Ribosome-binding factor A and a nanobody: reading an interface one mutation at a time

Target, ribosome-binding factor A from Bacteria (possibly one domain of it): MSVLPYKRADRVAELLKEEISRILAEEVKDPRIGMVTITRVRLTDDLRYARVYFSVMGGVQKRDQSLTGLNRAKQFIRAEIRAHTDLRYTPEVEFLYDDSLDYSERIEHLIAEIHRSKENDEA
Binder, the starting nanobody: QVQLQESGGGLVEAGGSLRLSCLGSGLTSSITGTGWFRQAPGKEREFVASIKKKTGSTNYADSVKGRFTISRDNAKNTVYLQMSSLKPEDTAVYYCAGLLLSGGGVWGQGTQVTVSS

Structure prediction before any mutation:
Amino acid sequence: MSVLPYKRADRVAELLKEEISRILAEEVKDPRIGMVTITRVRLTDDLRYARVYFSVMGGVQKRDQSLTGLNRAKQFIRAEIRAHTDLRYTPEVEFLYDDSLDYSERIEHLIAEIHRSKENDEA
Amino acid sequence: QVQLQESGGGLVEAGGSLRLSCLGSGLTSSITGTGWFRQAPGKEREFVASIKKKTGSTNYADSVKGRFTISRDNAKNTVYLQMSSLKPEDTAVYYCAGLLLSGGGVWGQGTQVTVSS
């Protein structure tokens, strides 16, 4: 049984994740932006404000440079979103570093293995 | 699935040159950019260089600017790292990484580069 209906903000957040990923891959040339991955988008229920989490593949050295480049490209990215989506208003975008990707995936796998072991023991 | 395989590592004298290759196989059309990273023993993996597939835009770590050149041969699905003026501090395992259109990444298994003084 479904607990809650799928929210419009979650659907638009998925659209934004895909579009921002495409824009970064295909349209943005700023050399300060390293090999970034958009890991998630959190959009307010009114669809006006989007927190866009990113990770940089590999080392943390490129994190600050990538954030600077992303912030400099922000208005270009918003213009591309408006041009390629049917959103009535393009949300404001805040880029935030997600420091979990390279290390968190490995740690989450280890934590999940620990949790599976504990659940098996309890079952 | 996309797989990346590095080659070209080895032992080289300081001041020498070496060319690493990163061969892509599988669904390589899903890769939007390719980069090189390296990890020395006891240190964190660090960015070396990257190249975007569509724009050809390159990026380099400050420590390798002017010495390393990244390039791409689309016909061979291969990205190269030309390393020149090698120093002992360049000794590391070098990894190829591919940025996926879907927003994740894929890593190769690494190739050892050892620079002797």
């Amino acid at each position: 049984m479904s607990v809650l209906p799928y929210k419009r903000a979650d659907r638009v957040a998925e659209l934004l994740k895909e579009e921002i990923s495409r824009i970064l891959a295909e349209e943005v040339k700023d050399p300060r932006i390293g090999m970034v991955t958009i890991t998630r988008v959190r959009l307010t229920d009114d669809l006006r404000y989007a927190r866009v989490y990113f990770s940089v593949m590999g080392g943390v050295q490129k994190r600050d440079q990538s954030l600077t480049g992303l912030n400099r490209a922000k208005q270009f990215i918003r213009a591309e979103i408006r041009a390629h989506t049917d959103l009535r208003y393009t949300p404001e975008v805040e880029f935030l570093y997600d420091d979990s990707l390279d290390y968190s995936e490995r740690i989450e796998h280890l934590i999940a293995e620990i949790h599976r072991s504990k659940e098996n023991d309890e079952a | 699935q996309v797989q990346l395989q590095e080659s070209g590592g080895g032992l080289v004298e300081a001041g020498g040159s070496l060319r690493l290759s990163c061969l892509g196989s599988g669904l390589t059309s899903s890769i939007t950019g390719t980069g090189w990273f390296r990890q020395a023993p006891g240190k964190e993996r660090e960015f070396v260089a990257s190249i975007k597939k569509k724009t050809g835009s390159t990026n380099y770590a400050d420590s390798v600017k002017g010495r390393f050149t990244i390039s791409r041969d689309n016909a061979k699905n291969t990205v190269y790292l030309q390393m020149s003026s090698l120093k002992p501090e360049d000794t590391a395992v070098y990894y190829c990484a591919g940025l996926l259109l879907s927003g994740g990444g894929v890593w190769g298994q690494g190739t050892q580069v050892t620079v002797s003084s």

Residues are numbered sequentially along each chain shown, so the nanobody numbers do not follow an antibody scheme. No binding was ever measured: every structure and every outcome below is computed by a structure prediction model.

The site on the target runs from the end of a helix (L24, A25, E26) through a loop (V28 to M35) into a strand that begins at V36. A second loop, with M57 and G58, and a helix carrying K62 lie alongside. In the starting model, the binder's framework residues F37 and W107 and its CDR3 residue L99 cover the target's M57, and F37 and L99 also reach M35. In CDR2, S50 sits against M35, the K52 side chain hydrogen-bonds to the backbone of L24 and V28, K54 forms a salt bridge with E26, T55 rests on K29, and N59 bonds to the P31 backbone and to K62. T32 in CDR1 touches A25, and F47 in the framework lies on K62.

Each variant below is compared with the working design, meaning the best design so far. It takes over that role only if it is predicted to bind better.

Q: L101 is in CDR3, close to the target's S21 and E26. Does L101Q reduce the binder's affinity for the target?

A: Yes, the prediction is that it reduces it, and the working design stays. L101 makes only light contact with S21 and E26. With Q101 the model no longer settles on a placement for the binder, so no new contacts can be read. A likely reason is that glutamine gives up leucine's greasy surface without a dependable polar partner.

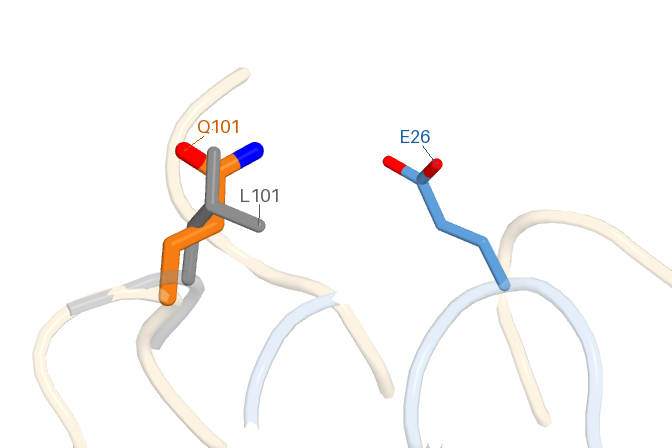
Close-up of L101Q laid onto the earlier design's pose, old side chain gray, new one orange, and target residue E26 blue. In every panel, a dashed line is a polar contact in that particular model; the description keeps to bonds found in a majority of the models.

Q: K52P changes CDR2 and L101F changes CDR3. Relative to the working design, is the K52P/L101F variant a tighter or a looser binder of the target?

A: Looser, and by a large margin in the prediction, so the working design is kept. K52 hydrogen-bonds through its side chain to the backbone of L24 and V28. Proline cannot replace that bond, which may be part of the loss. L101F is changed at the same time, though, and with no reliable pose the two effects cannot be separated.

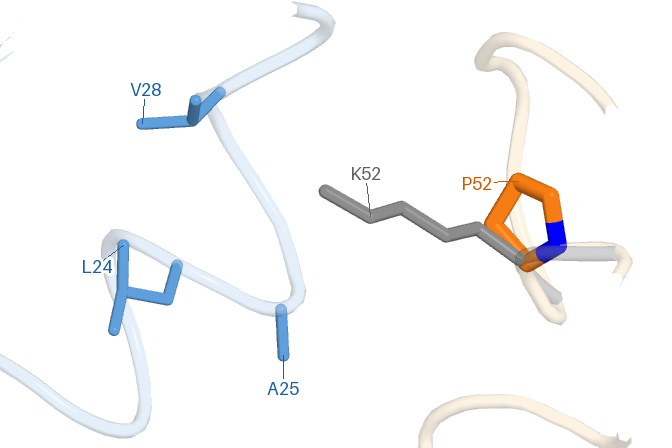
Close-up of K52P laid onto the earlier design's pose, with target residues L24, A25 and V28.

Q: T55Q, in CDR2 beside the target's K29: keep or toss, binding-wise?

A: Either; predicted binding is about the same, and the working design does not change. T55 rests against K29. Q55 gives that up, and its side chain hydrogen-bonds to the backbone of E26 instead. One modest contact seems to make up for the other.

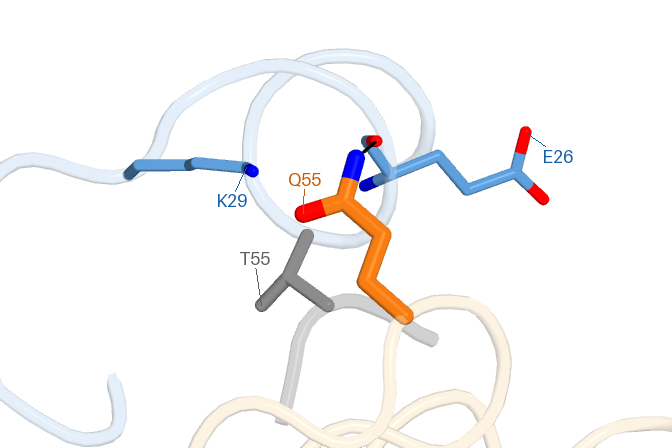
Close-up of T55Q, with target residues E26 and K29.

Q: T34 is a CDR1 residue at the edge of the target's M35. Explain whether the T34V variant gains or loses affinity for the target compared with the working design.

A: Neither; predicted affinity is conserved, and the working design stays in place. Threonine and valine are similar in size, and both only graze M35. Trading a hydroxyl for a methyl group probably matters little where contact is this slight.

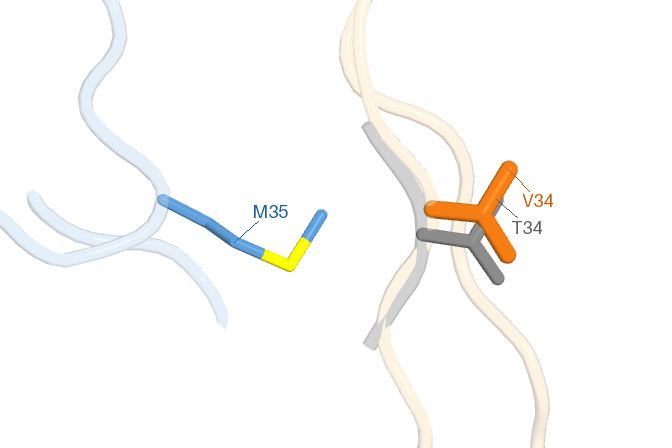
Close-up of T34V, with target residue M35.

Q: G35 is the CDR1 neighbour of T34 and also lies near the target's M35. Does the G35R variant bind the target more tightly than the working design does?

A: No, it is predicted to bind far less tightly, and it is not carried forward. Glycine has no side chain, and here it lies close to M35. Arginine brings a long, charged one, and the model finds no dependable pose for it. The likely problem is bulk and charge placed where the binder and a greasy methionine nearly meet.

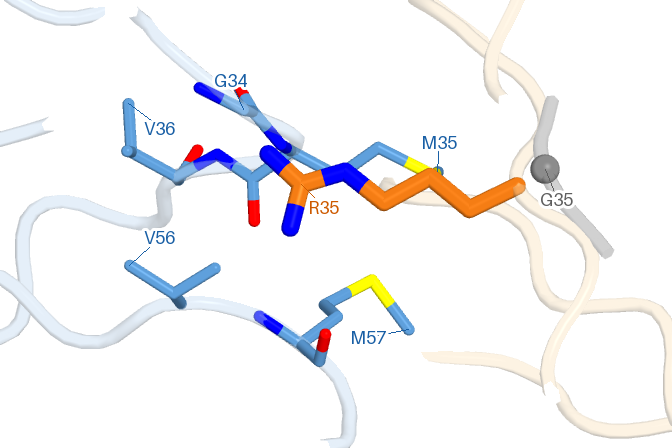
Close-up of G35R laid onto the earlier design's pose, with target residues G34, M35, V36, V56 and M57.

Q: G104 is in CDR3, just within reach of the target's T37. Could you check whether G104L gives the target a stronger partner than the working design?

A: No, a weaker one by the model's estimate, so the working design holds. G104 makes slight contact with T37, and the leucine version has no trustworthy pose. Leucine is greasy, but it is also much larger than glycine, and this part of the loop may lack the room or need glycine's flexibility.

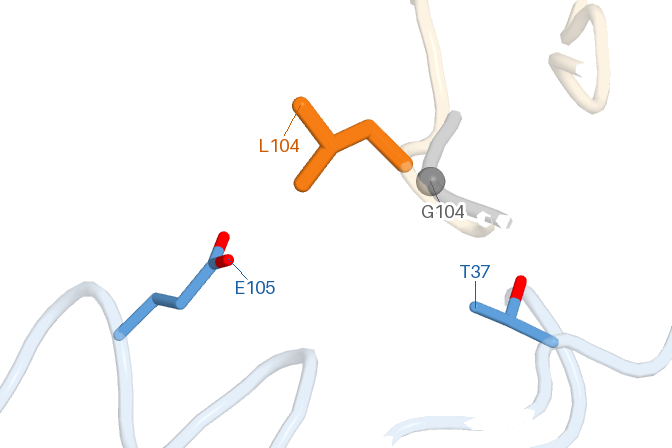
Close-up of G104L laid onto the earlier design's pose, with target residues T37 and E105.

Q: S57 is in CDR2, at the fringe of the target's K29. Does S57G reduce the binder's affinity for the target?

A: No, the predicted affinity stays about as it is, as does the working design. Serine only brushes K29, and glycine leaves no lasting contact there. Losing so small a touch appears to cost little.

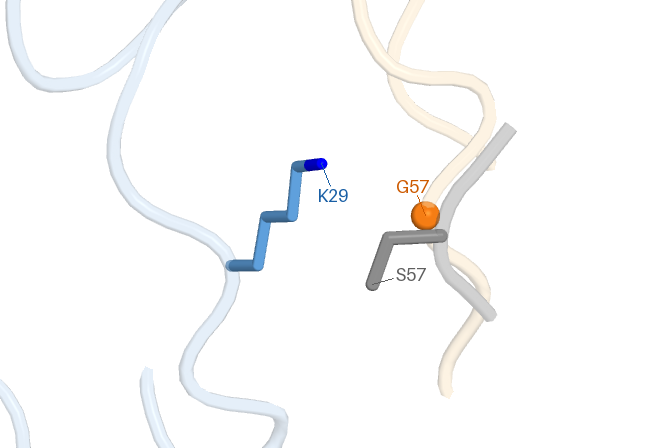
Close-up of S57G, with target residue K29.

Q: V106 is near the end of CDR3, at the margin of the target's M57. Relative to the working design, is the V106Q variant a tighter or a looser binder of the target?

A: Neither; the two are predicted to bind about equally, and the working design remains. Valine and glutamine both touch M57 only lightly. The side chain here seems to add little to the interface, which would explain why a polar residue is tolerated.

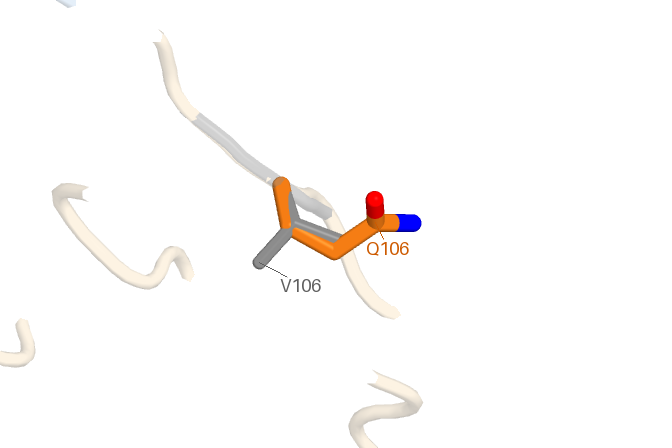
Close-up of V106Q with the old binder laid onto the new pose; no target residue is close enough to be drawn.

Q: A97P, at the start of CDR3, near the target's M35 and M57: keep or toss, binding-wise?

A: Toss; predicted binding is far worse, and the working design is retained. A97 itself makes only light contact with the two methionines, so lost contact alone is a thin explanation. Proline stiffens the backbone, which may disturb how CDR3 is held, but with no dependable pose this remains a guess.

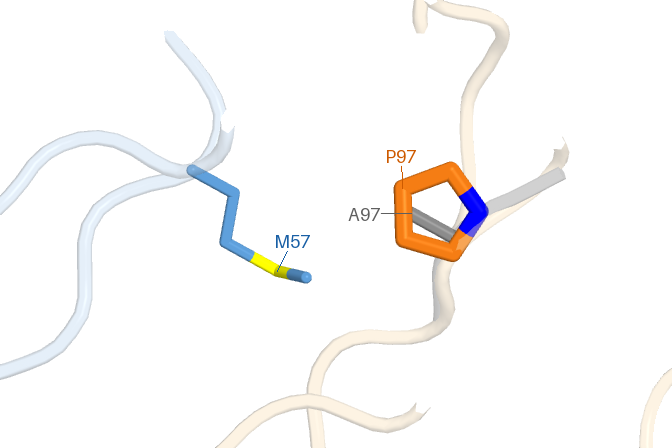
Close-up of A97P laid onto the earlier design's pose, with target residue M57.

Q: T55E is in CDR2 and L99F in CDR3. Explain whether the T55E/L99F variant gains or loses affinity for the target compared with the working design.

A: It loses affinity, heavily so in the prediction, and the working design stands. T55 rests on K29, while L99 is wedged among M35, V36 and M57. Phenylalanine is also greasy but larger, so it may not fit where leucine does. The pair was made together and yields no reliable pose, so neither mutation can be blamed alone.

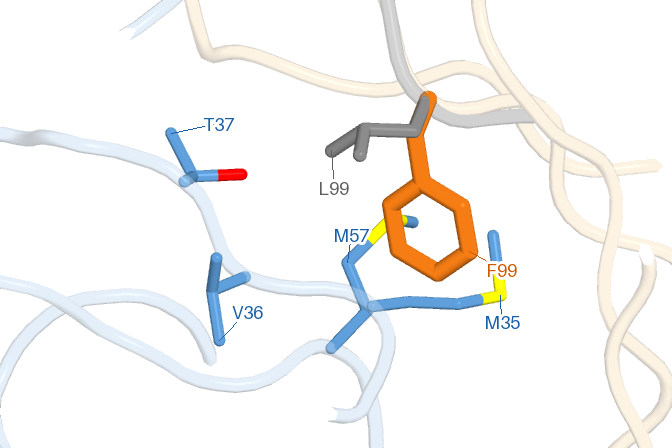
Close-up of L99F laid onto the earlier design's pose, with target residues M35, V36, T37 and M57.

Q: T28V is in CDR1, while K54R and S57I are in CDR2. Does the T28V/K54R/S57I variant bind the target more tightly than the working design does?

A: No, just about as tightly, according to the model, and the working design is unchanged. Position 28 has no lasting target contact with either residue. R54 keeps both the packing and the salt bridge that K54 makes with E26, as expected when one positive charge replaces another. I57 does lie more fully on K29 than S57, yet the set as a whole shows no gain.

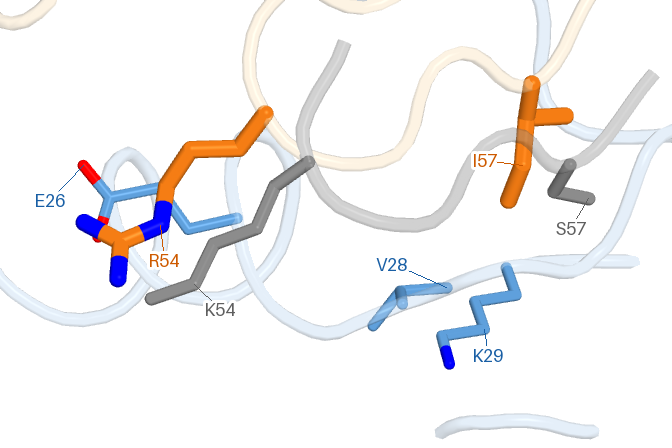
Close-up of K54R and S57I, with target residues E26, V28 and K29.

Q: G33N is in CDR1, near the target's M35, and S102R is in CDR3. Could you check whether G33N/S102R gives the target a stronger partner than the working design?

A: Yes, a stronger partner by prediction, and this variant becomes the working design. G33 barely reaches M35, whereas N33 lies against it. S102 has no steady contact, and R102 only skims K17, another positive residue, so that touch is unlikely to be the source of the gain. T55 loses its contact with K29. The added surface on M35 is a plausible reason, but the two mutations were not tested apart.

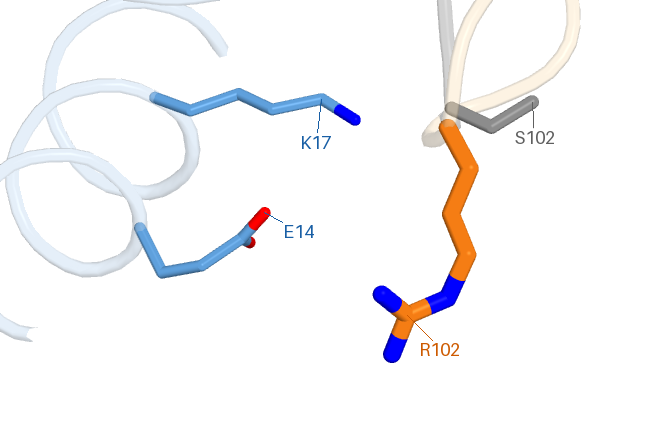
Close-up of S102R with the old binder laid onto the new pose, and target residues E14 and K17.

Q: G105 is in CDR3, at the edge of the target's M57. Does G105V reduce the binder's affinity for the target?

A: No, it is predicted to raise it, and G105V joins the working design. V105 settles against M57, which glycine barely met; greasy surface on greasy surface is the likely benefit. The binder also shifts. F47 now reaches G58, T55 is back on K29, and S57 hydrogen-bonds to the K29 backbone. In exchange, F37 leaves G58, A97 leaves M57, and K54 loses its salt bridge with E26 while still resting on it.

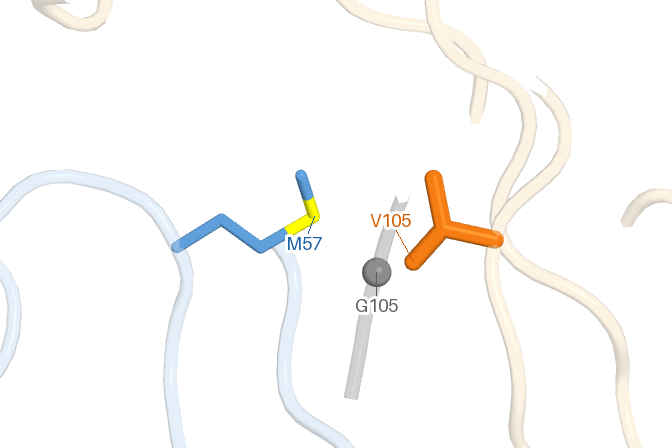
Close-up of G105V, with target residue M57.

Q: T34V and G35F are neighbours in CDR1, both near the target's M35. Relative to the working design, is the T34V/G35F variant a tighter or a looser binder of the target?

A: Looser, by a wide margin in the model, so the working design stays. Neither new residue has a dependable pose. T34V alone made no real difference in the earlier background, so suspicion falls on the bulky phenylalanine at 35, though this pair does not prove it.

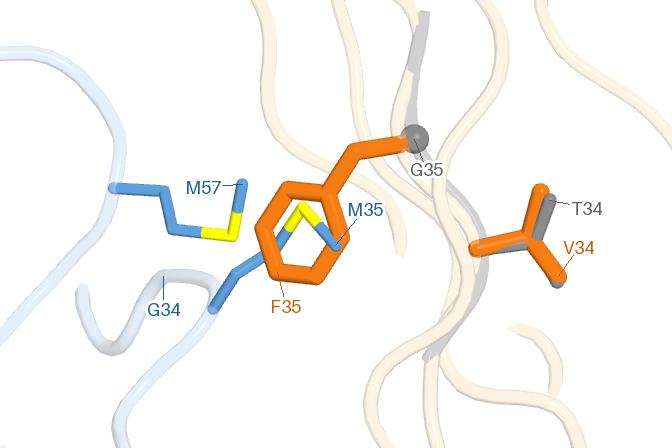
Close-up of T34V and G35F laid onto the earlier design's pose, with target residues G34, M35 and M57.

Q: G35R again, now in a working design that carries N33, R102 and V105: keep or toss, binding-wise?

A: Toss; binding is again predicted to be far worse, and the working design is kept. G35 still sits lightly by M35, and the arginine version still has no trustworthy pose. The changes made since the first attempt do not make room for a large charged side chain here.

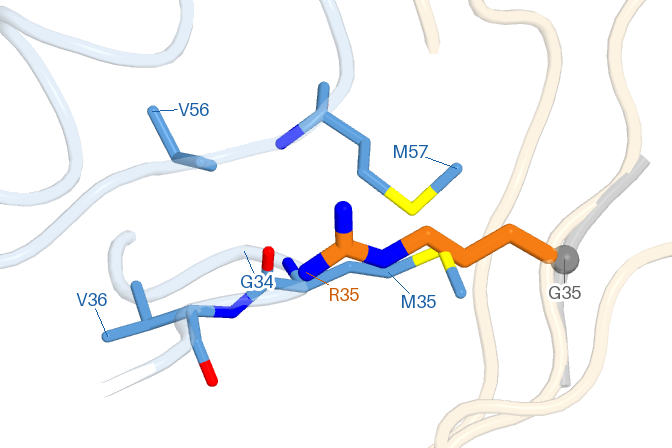
Close-up of G35R laid onto the earlier design's pose, with target residues G34, M35, V36, V56 and M57.

Q: N33 is the CDR1 residue lying against the target's M35. Explain whether the N33D variant gains or loses affinity for the target compared with the working design.

A: It gains affinity in the prediction, and D33 is carried forward. Aspartate is nearly the same size as asparagine and keeps the contact with M35. Elsewhere, the K52 side chain trades its bonds to the backbone of L24 and V28 for one to the backbone of G34. That is fewer bonds, not more, so the contacts do not clearly explain the gain.

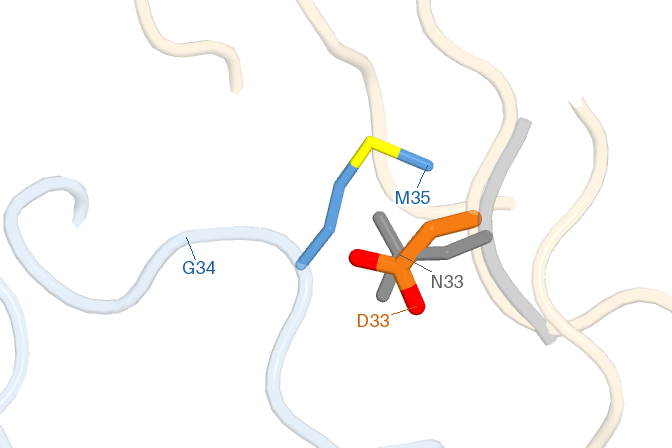
Close-up of N33D, with target residues G34 and M35.

Q: K54V and S57T are in CDR2, and L100F is in CDR3. Does the K54V/S57T/L100F variant bind the target more tightly than the working design does?

A: Yes, more tightly by prediction, and it becomes the working design. V54 still rests on E26, where K54 had already lost its salt bridge. T57 gives up S57's hydrogen bond to the K29 backbone and lies on P31 instead, and T55 now also reaches E26. L99 loses V36, and position 100 has no steady contact before or after. Better packing in CDR2 may help, but the three mutations cannot be ranked.

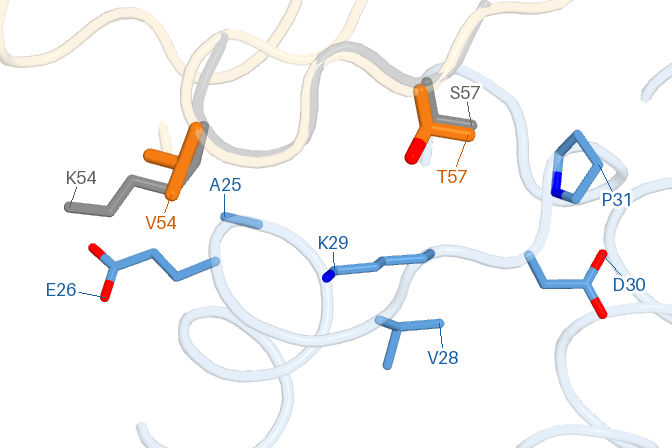
Close-up of K54V and S57T, with target residues A25, E26, V28, K29, D30 and P31.

That last variant is the best design overall, predicted to bind far better than the starting one. It differs from the start by G33D, K54V, S57T, L100F, S102R and G105V.

The best design: QVQLQESGGGLVEAGGSLRLSCLGSGLTSSITDTGWFRQAPGKEREFVASIKKVTGTTNYADSVKGRFTISRDNAKNTVYLQMSSLKPEDTAVYYCAGLFLRGGVVWGQGTQVTVSS

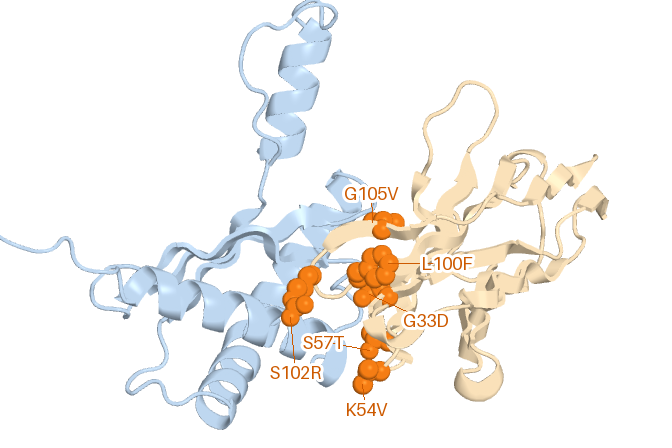
The whole final complex, target pale blue and binder pale orange, with the side chains that differ from the start as orange spheres.

What does this target want from a binder? The predictions favor greasy surface over its two methionines: F37, S50, L99 and D33 meet M35, while F37, V105 and W107 meet M57. At 105, valine beats glycine. At 33, a small polar residue suits, with aspartate ahead of asparagine. Position 101 favors leucine over glutamine, and in the final model it lies on S21. R102 ends in a salt bridge with E18, though its own share of the gain is unproven.

Around the loop, K52 and N59 supply side-chain hydrogen bonds to the target's backbone, and T55, T57 and V54 pack on E26, K29 and P31. Positions 55 and 57 tolerate some change, and 54 need not be charged. What the predictions warn against is arginine at G35, leucine at G104 and proline at A97. Phenylalanine at 35 or 99 and proline at 52 are also suspect, but each was tried only alongside another mutation.